# Designing a minibinder for a bacterial cupin domain-containing protein

Target sequence: MDVKFFEFDKLPFEKVTDKVYRHYVWGEKIMLVYFKLEKGAIVPEHHHPNEQVTYILKGSVEVTTQGKKYVVKQGEVLILPANVPHRFEALEDCIDLDVFSPPRQDWLDGTDSYLKK

Starting binder sequence: GPFQDFFQETLDAVRRHYDAARAAGDEGAMEAAKSLNRRLNKVRMDAYRNTPRNLRILEEVLALARSYPQ

Structure prediction before any mutation:
């Protein structure tokens, strides 16, 4: 019920793993994520029950999913349905804005394993 | 910054407790760790809503840490 206001671009980054940084906010039904990926960053293949929109604001990322590769460049969007496995590789330094619905419960619970060793 | 670094260290510690509980098959401890992680994430997000509030939260956490070693 409470309206939440954030200066989103100014939020501190957390380091997720080598070359992968993020910050995020969430509400009841939607999570917004700002990813900073350094060139060569790998987000290993995984899946989650959340529908994902990936919108590249800077740079380019290679997404491998369902036996296909998509190079998603600045200004382009990829929508990943629930439970579709995917792997990301940053082809250059990237800013990747992701939307999840519902919010990533595994991140909130601290139970995701594919990014943290 | 110092607040995010401290908060990240705390989340990492909770994650280690979760991993140990999972290895031991301790479902109650696993659920407790997940619940704490959710609450810490909410505290972090709430801290980011207002810059003066963020500073106040940091000051309270640091004051508590200094007072702990009884």

Every structure and binding effect described here is a computed prediction, not a measurement.

## The binder's helices and the loop after helix 2

Q: Step 1 changes binder Gln4 to Asn, Asn37 to Met, Arg38 to His and Tyr48 to Leu. Is this an upgrade or a downgrade?

A: A predicted downgrade, with no reliable pose. In helix 2, Asn37 hydrogen-bonds to the backbone of target Leu108, and Arg38 forms a salt bridge with target Asp109. Met and His are poorly suited to those roles, but no replacement can be blamed individually.

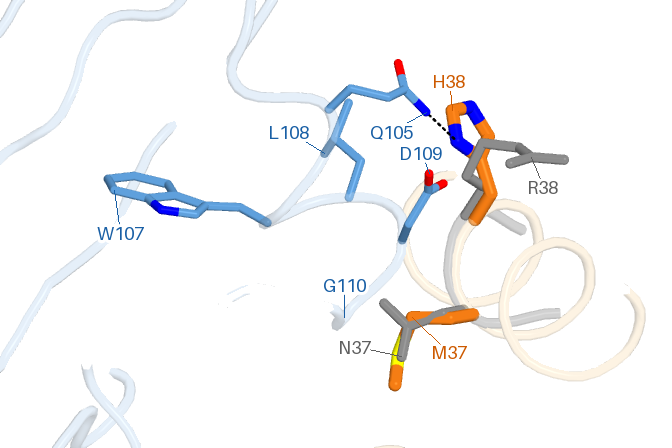
Arg38 to His and Asn37 to Met near target Leu108 and Asp109, with old side chains gray, new ones orange and target residues blue. Throughout, dashed lines are the polar contacts of just the one model drawn; the text counts only contacts that most of the models share.

Q: Does changing Gln4 to Glu, Arg38 to Glu, Arg44 to Met and Arg49 to Lys help or hurt?

A: It hurts predicted binding badly, leaving the placement uncertain. The three arginines pair with target Asp109, Glu14 and Asp2, respectively. Only Lys49 keeps a positive charge, so poorer charge matching is a plausible cause.

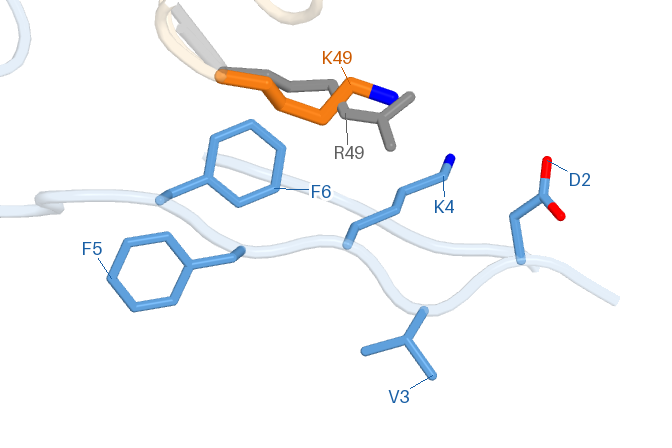
Arg49 to Lys near target Asp2, Lys4 and Phe6.

Q: With Gln4 to Glu, Gln8 to Met, Asn37 to Tyr and Arg49 to Ala, would the binder do better or worse than the current lead?

A: Neither; the prediction is about the same. Tyr37 trades a hydrogen bond for packing along target Leu108 to Gly110. Ala49 loses the bridge to target Asp2, while binder Asp46 gains one to target Lys4, which may compensate. The starting design remains the lead.

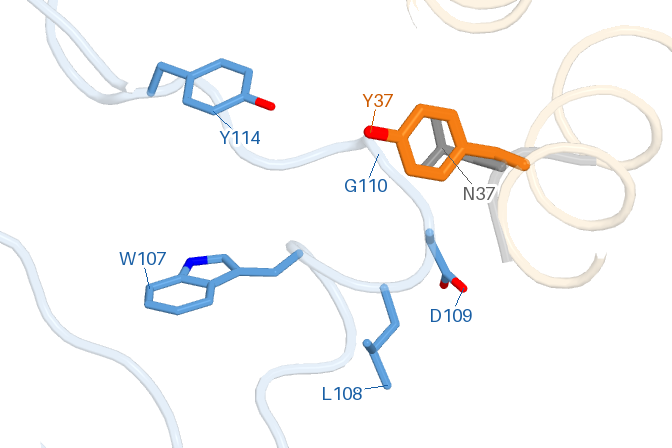
Asn37 to Tyr near target Leu108, Asp109 and Gly110.

Q: Is Arg38 to Met with Tyr48 to Phe an upgrade or a downgrade?

A: Neither; a sideways move in the prediction. Met38 gives up the salt bridge but lies against target Leu108. In the loop, Phe48 covers target Phe6, Leu11 and Pro12 just as Tyr did, suggesting that this greasy patch needs no hydroxyl.

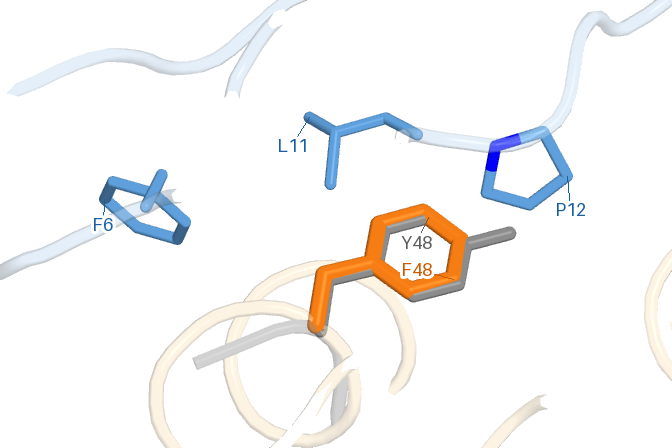
Tyr48 to Phe near target Phe6, Leu11 and Pro12.

## Helix 1 and the target around Pro12

Q: Does Gln4 to Arg with Gln8 to Tyr help or hurt?

A: Neither, as modelled. Gln4 rests on target Pro12, Phe13 and Glu14, whereas Arg4 touches only Pro12. Tyr8 replaces a glancing contact with a hydrogen bond to the backbone of target Phe13. The pose shifts, and binder Arg15 swaps its bonds to target Gly110 and Asp112 for a bridge to target Glu14. Gains and losses seem to cancel.

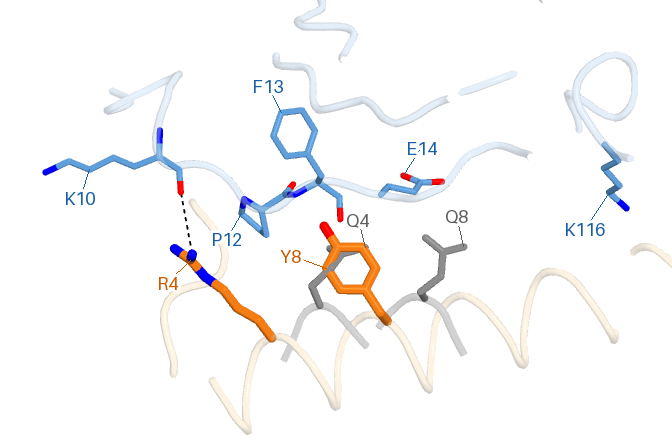
Gln4 to Arg and Gln8 to Tyr near target Pro12, Phe13 and Glu14.

Q: Would Gln4 to His with Gln8 to Asn bind better or worse than the current lead?

A: Worse, by prediction. His4 still lies against target Pro12 and Glu14 and adds a hydrogen bond to the target's Phe13 backbone. Asn8, like Gln8, only grazes target Glu14. These contacts do not explain the decline.

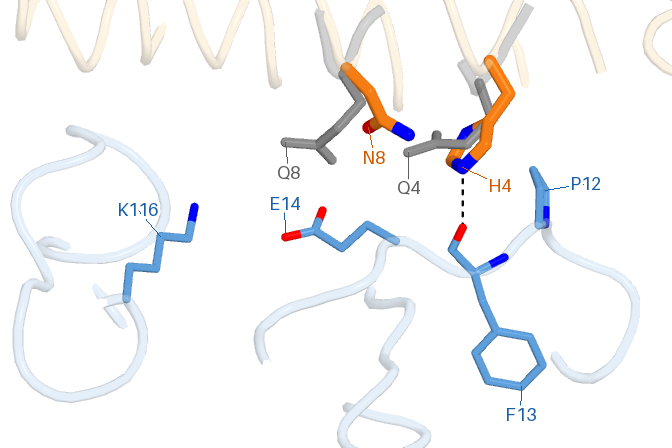
Gln4 to His and Gln8 to Asn near target Pro12, Phe13 and Glu14.

## Contacts along both helices and the loop

Q: Is Gln8 to Phe with Arg49 to Gln an upgrade or a downgrade?

A: A computed downgrade, without a dependable pose. Neutral Gln49 cannot form the salt bridge to target Asp2. Yet Ala49 and a ring at position 8 were each tolerated in earlier combinations, so the cause is unclear.

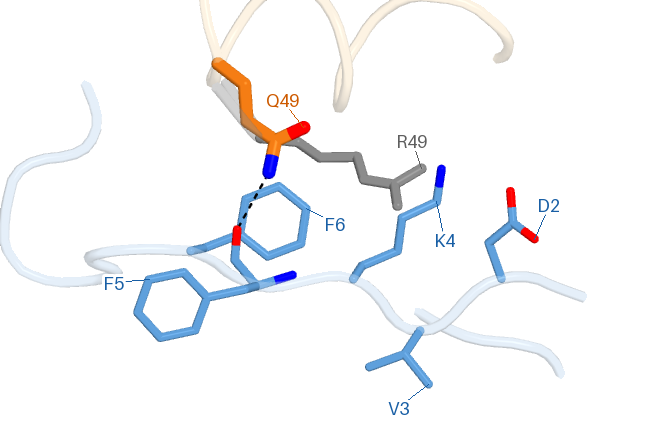
Arg49 to Gln near target Asp2, Lys4 and Phe6.

Q: Does Tyr18 to Phe with Asn37 to Ile help or hurt?

A: It hurts the prediction greatly, and no clear pose emerges. Tyr18, in helix 1, leans on target Thr111, and Phe removes its hydroxyl. Ile37 cannot make Asn's side-chain hydrogen bond, but Tyr37 managed without it, so Ile's branched shape may matter more.

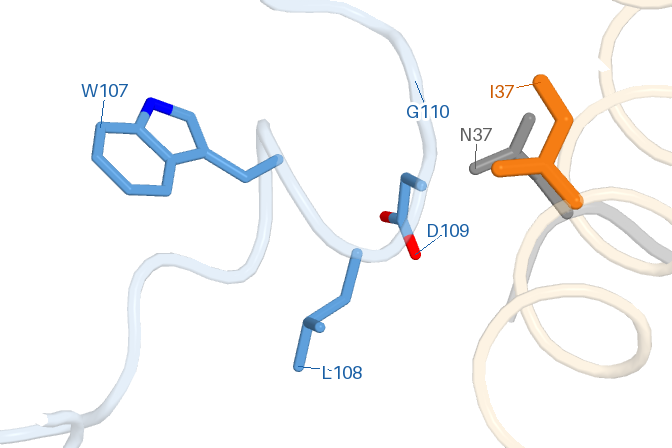
Asn37 to Ile near target Trp107, Leu108, Asp109 and Gly110.

Q: Would Tyr18 to Phe, Ala33 to Phe, Asn41 to Ser and Met45 to Phe bind better or worse than the current lead?

A: Far worse in the model, with no settled placement. Asn41 hydrogen-bonds to target Tyr24 and Leu108, a reach that Ser may lack. Flexible Met45 fits against target Phe6, Val25 and Trp26, where a rigid ring could crowd. Phe33 also adds bulk near target Asp109.

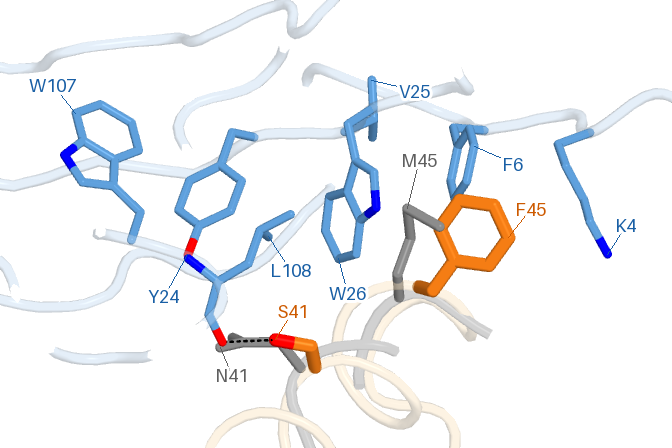
Met45 to Phe and Asn41 to Ser near target Phe6, Tyr24, Trp26 and Leu108.

Q: Is Gln4 to Asn with Arg44 to Glu an upgrade or a downgrade?

A: A large predicted downgrade, and the pose is unresolved. Glu44 puts a negative charge where Arg paired with target Glu14, probably turning attraction into repulsion. The shorter Asn4 may also reach target Pro12 less well.

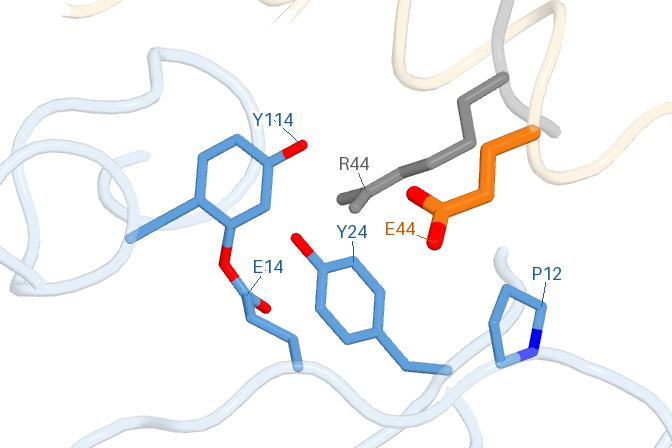
Arg44 to Glu near target Glu14 and Tyr24.

Q: Does changing Asn37 to Asp, Arg38 to Tyr, Tyr48 to Ser and Arg49 to Lys help or hurt?

A: It sharply hurts expected binding, and no pose is trustworthy. Asp37 brings an acid near target Asp109 just as Arg38's balancing charge disappears. Ser48 is also probably too small to cover target Phe6, Leu11 and Pro12.

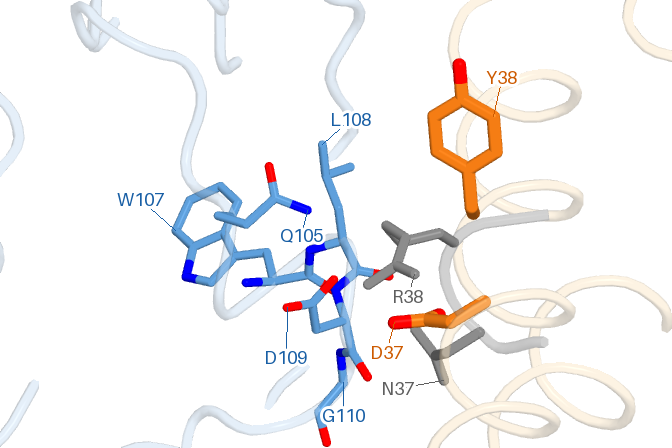
Asn37 to Asp and Arg38 to Tyr near target Leu108 and Asp109, with the variant laid onto the earlier design's pose.

Q: Would Gln4 to His with Asn50 to Pro bind better or worse than the current lead?

A: Far better, by prediction, and this becomes the lead. His4 touches target Pro12 and hydrogen-bonds to the target's Phe13 backbone. The pose shifts: binder Phe7 and Leu11 now pack against target Glu14, and Gln8 bonds to the backbone of target Lys15, while Arg15 releases target Gly110 and Asp112.

Neither Asn50 nor Pro50 makes a lasting target contact, but proline restricts the backbone and may steady the loop. Since His4 also appeared in the unfavorable step 6, Pro50 is a plausible contributor, though it is not tested alone.

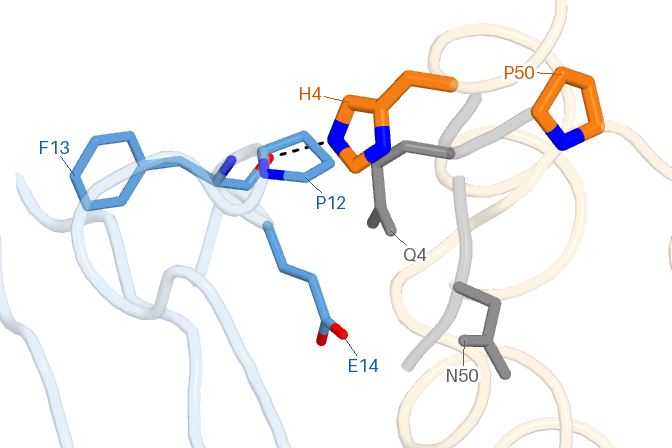
Gln4 to His and Asn50 to Pro, shown with target Pro12, Phe13 and Glu14.

## Around target Glu14, Tyr24 and Trp26

Q: Starting from the lead with His4 and Pro50, are Phe7 to Met, Tyr18 to Phe, Arg38 to Phe and Arg44 to His an upgrade or a downgrade?

A: A steep computed downgrade, with uncertain placement. In the lead, Arg44 bridges to target Glu14, hydrogen-bonds to target Tyr24 and lies against target Trp26. Shorter, mostly neutral His is unlikely to do all this. Phe38 also forfeits the bridge to target Asp109.

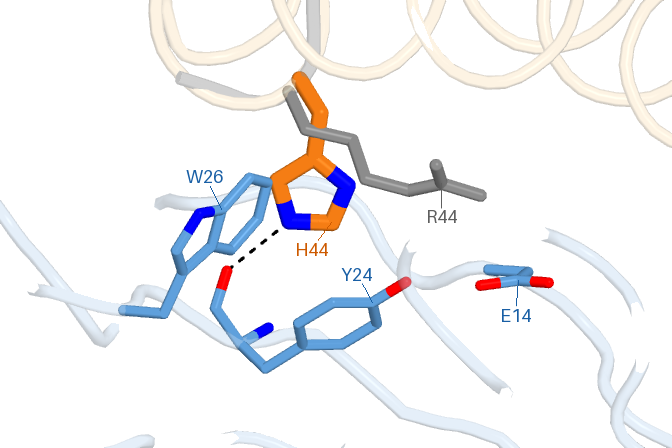
Arg44 to His near target Glu14, Tyr24 and Trp26.

Q: Does changing His4 to Ser, Gln8 to Asp, Leu11 to Tyr and Tyr48 to Lys help or hurt?

A: It hurts heavily in the prediction. Ser4 and Asp8 lose the hydrogen bonds to the backbone of target Phe13 and Lys15, and Tyr11 only brushes target Glu14. Lys48 replaces Tyr's hydrogen bond to that glutamate with a salt bridge, which apparently cannot offset the looser helix 1 contacts.

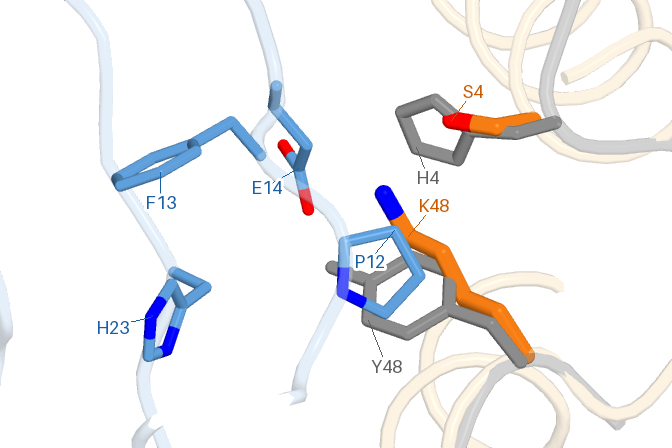
Tyr48 to Lys and His4 to Ser near target Pro12, Phe13 and Glu14.

Q: Would Phe7 to Tyr, Gln8 to Ser, Arg44 to Gln and Ala47 to Leu bind better or worse than the current lead?

A: Much worse, as computed, and without a credible pose. Gln44 lacks the charge to pair with target Glu14, and Ser8 may fall short of target Lys15. Ala47 already touches target Phe6, so Leu may not fit.

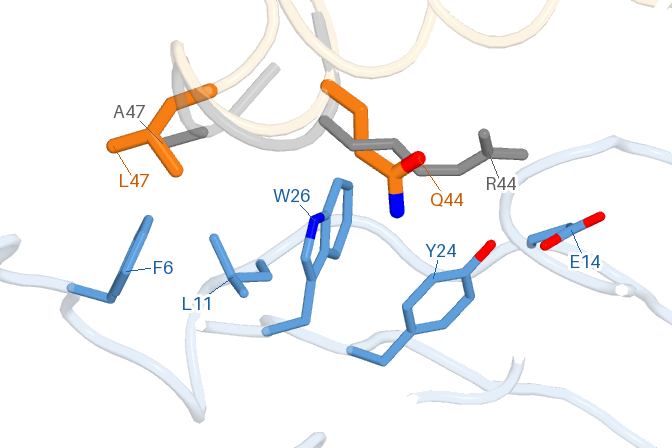
Arg44 to Gln and Ala47 to Leu near target Phe6, Glu14 and Trp26.

Q: Are Phe7 to Tyr, Arg44 to Asp, Ala47 to Leu and Tyr48 to Trp together an upgrade or a downgrade?

A: A major predicted downgrade, with the pose in doubt. Asp44 probably repels target Glu14, and Trp48 lacks the hydroxyl that Tyr can offer that residue. Tyr7 and Leu47 recur from step 15, so either could share the blame.

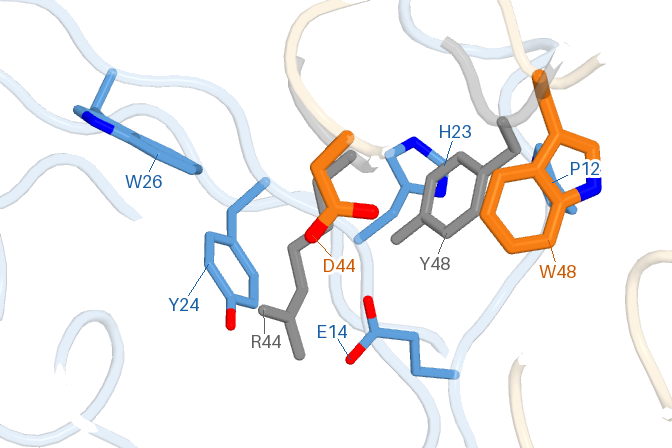
Arg44 to Asp and Tyr48 to Trp near target Pro12, Glu14 and Trp26, with the variant laid onto the earlier design's pose.

## Across the binder's surface

Q: Does changing His4 to Met, Asn37 to Thr, Ala47 to Trp and Tyr48 to Glu help or hurt?

A: It hurts modelled binding severely, and no convincing pose appears. In the lead, Asn37 hydrogen-bonds to the backbone of target Trp107 and Leu108, which branched Thr may not reach. Trp47 could crowd target Phe6, and Glu48 puts an acid beside target Glu14.

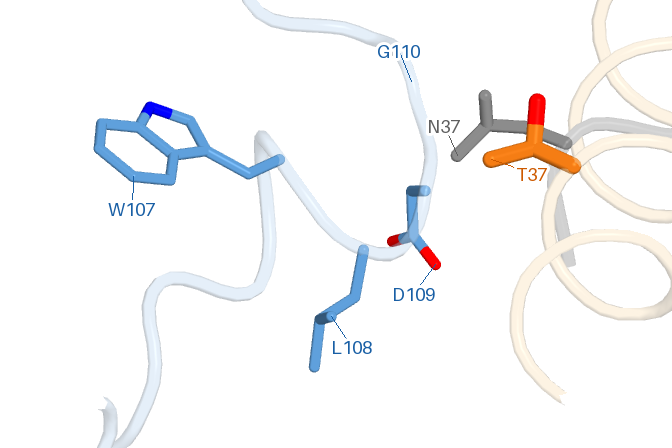
Asn37 to Thr near target Trp107, Leu108, Asp109 and Gly110.

Q: Would Gly1 to Asp, His4 to Gln, Ala32 to Glu and Ser67 to Gln bind better or worse than the current lead?

A: Better, by prediction, and these replacements carry forward with Pro50. Gln4 keeps His4's contacts with target Pro12 and Phe13, showing that this pose does not require histidine. Binder Arg15 regains a hydrogen bond to the backbone of target Asp112. The other replacements make no persistent target contact, so any effect they have is presumably indirect.

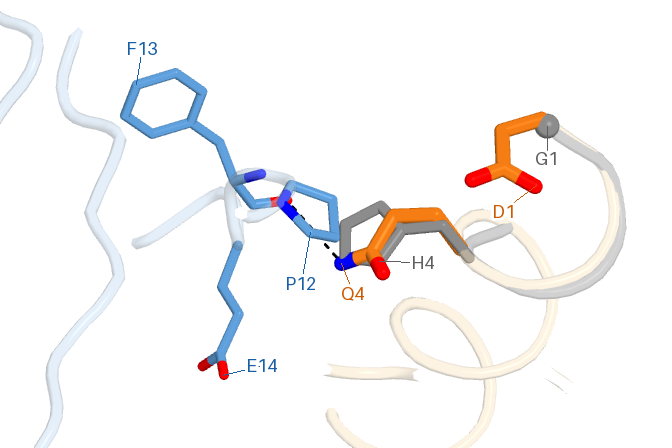
His4 to Gln and Gly1 to Asp, shown with target Pro12, Phe13 and Glu14.

Q: Are Gln4 to Pro, Gln8 to His, Asp19 to Lys and Arg44 to Phe an upgrade or a downgrade?

A: A large downgrade in the prediction, with no firm pose. Phe44 can offer neither Arg's salt bridge to target Glu14 nor its hydrogen bond to target Tyr24. Pro4 and His8 may also disturb helix 1's hold on the backbone of target Phe13 and Lys15.

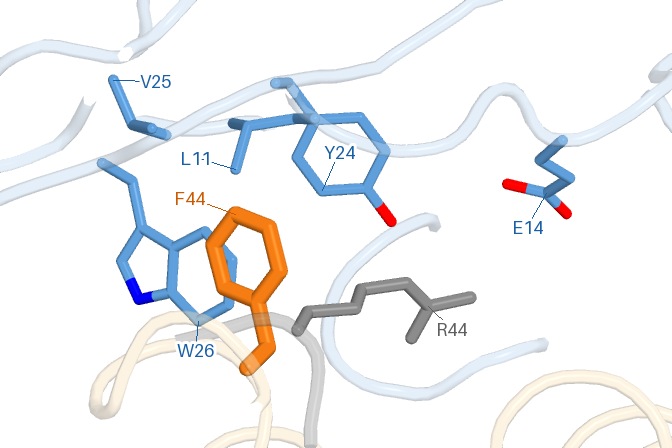
Arg44 to Phe near target Glu14, Tyr24 and Trp26.

## What the target wants

The best design comes from step 18 and is predicted to bind far better than the start, with a confidently modelled interface. It carries Gly1 to Asp, Ala32 to Glu, Asn50 to Pro and Ser67 to Gln, none in steady contact with the target.

Final binder sequence: DPFQDFFQETLDAVRRHYDAARAAGDEGAMEEAKSLNRRLNKVRMDAYRPTPRNLRILEEVLALARQYPQ

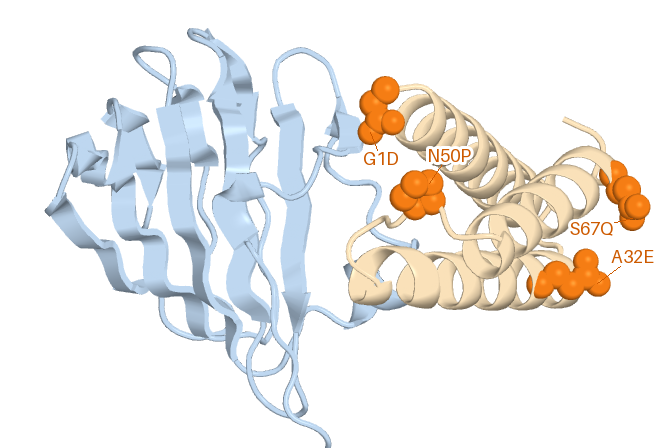
The whole final complex, with the target pale blue, the binder pale orange and side chains that differ from the start as orange spheres.

Because replacements always came in groups, preferences at single positions are inferences. The predictions most consistently favor a long, positive side chain at binder position 44, where Arg meets target Glu14, Tyr24 and Trp26. Every variant replacing it fares far worse.

On helix 1, they favor hydrogen-bonding Gln at positions 4 and 8 for the target's Phe13 and Lys15 backbone, with hydrophobic Phe7 and Leu11 against target Glu14. Binder Arg15, Tyr18, Lys34, Asn37 and Arg38 hold the target loop from Trp107 to Asp112, although Tyr37 and Met38 were each tolerated in the starting background.

Around target Phe6 and Trp26, the predictions favor polar Asn41, flexible Met45 and small Ala47. They also favor a ring such as Tyr48 over target Pro12, with Pro50 nearby in the loop. They argue against acids at binder positions 37, 38, 44 and 48, which face target Asp109 or Glu14, and against extra bulk at 47 or Phe in place of Tyr18.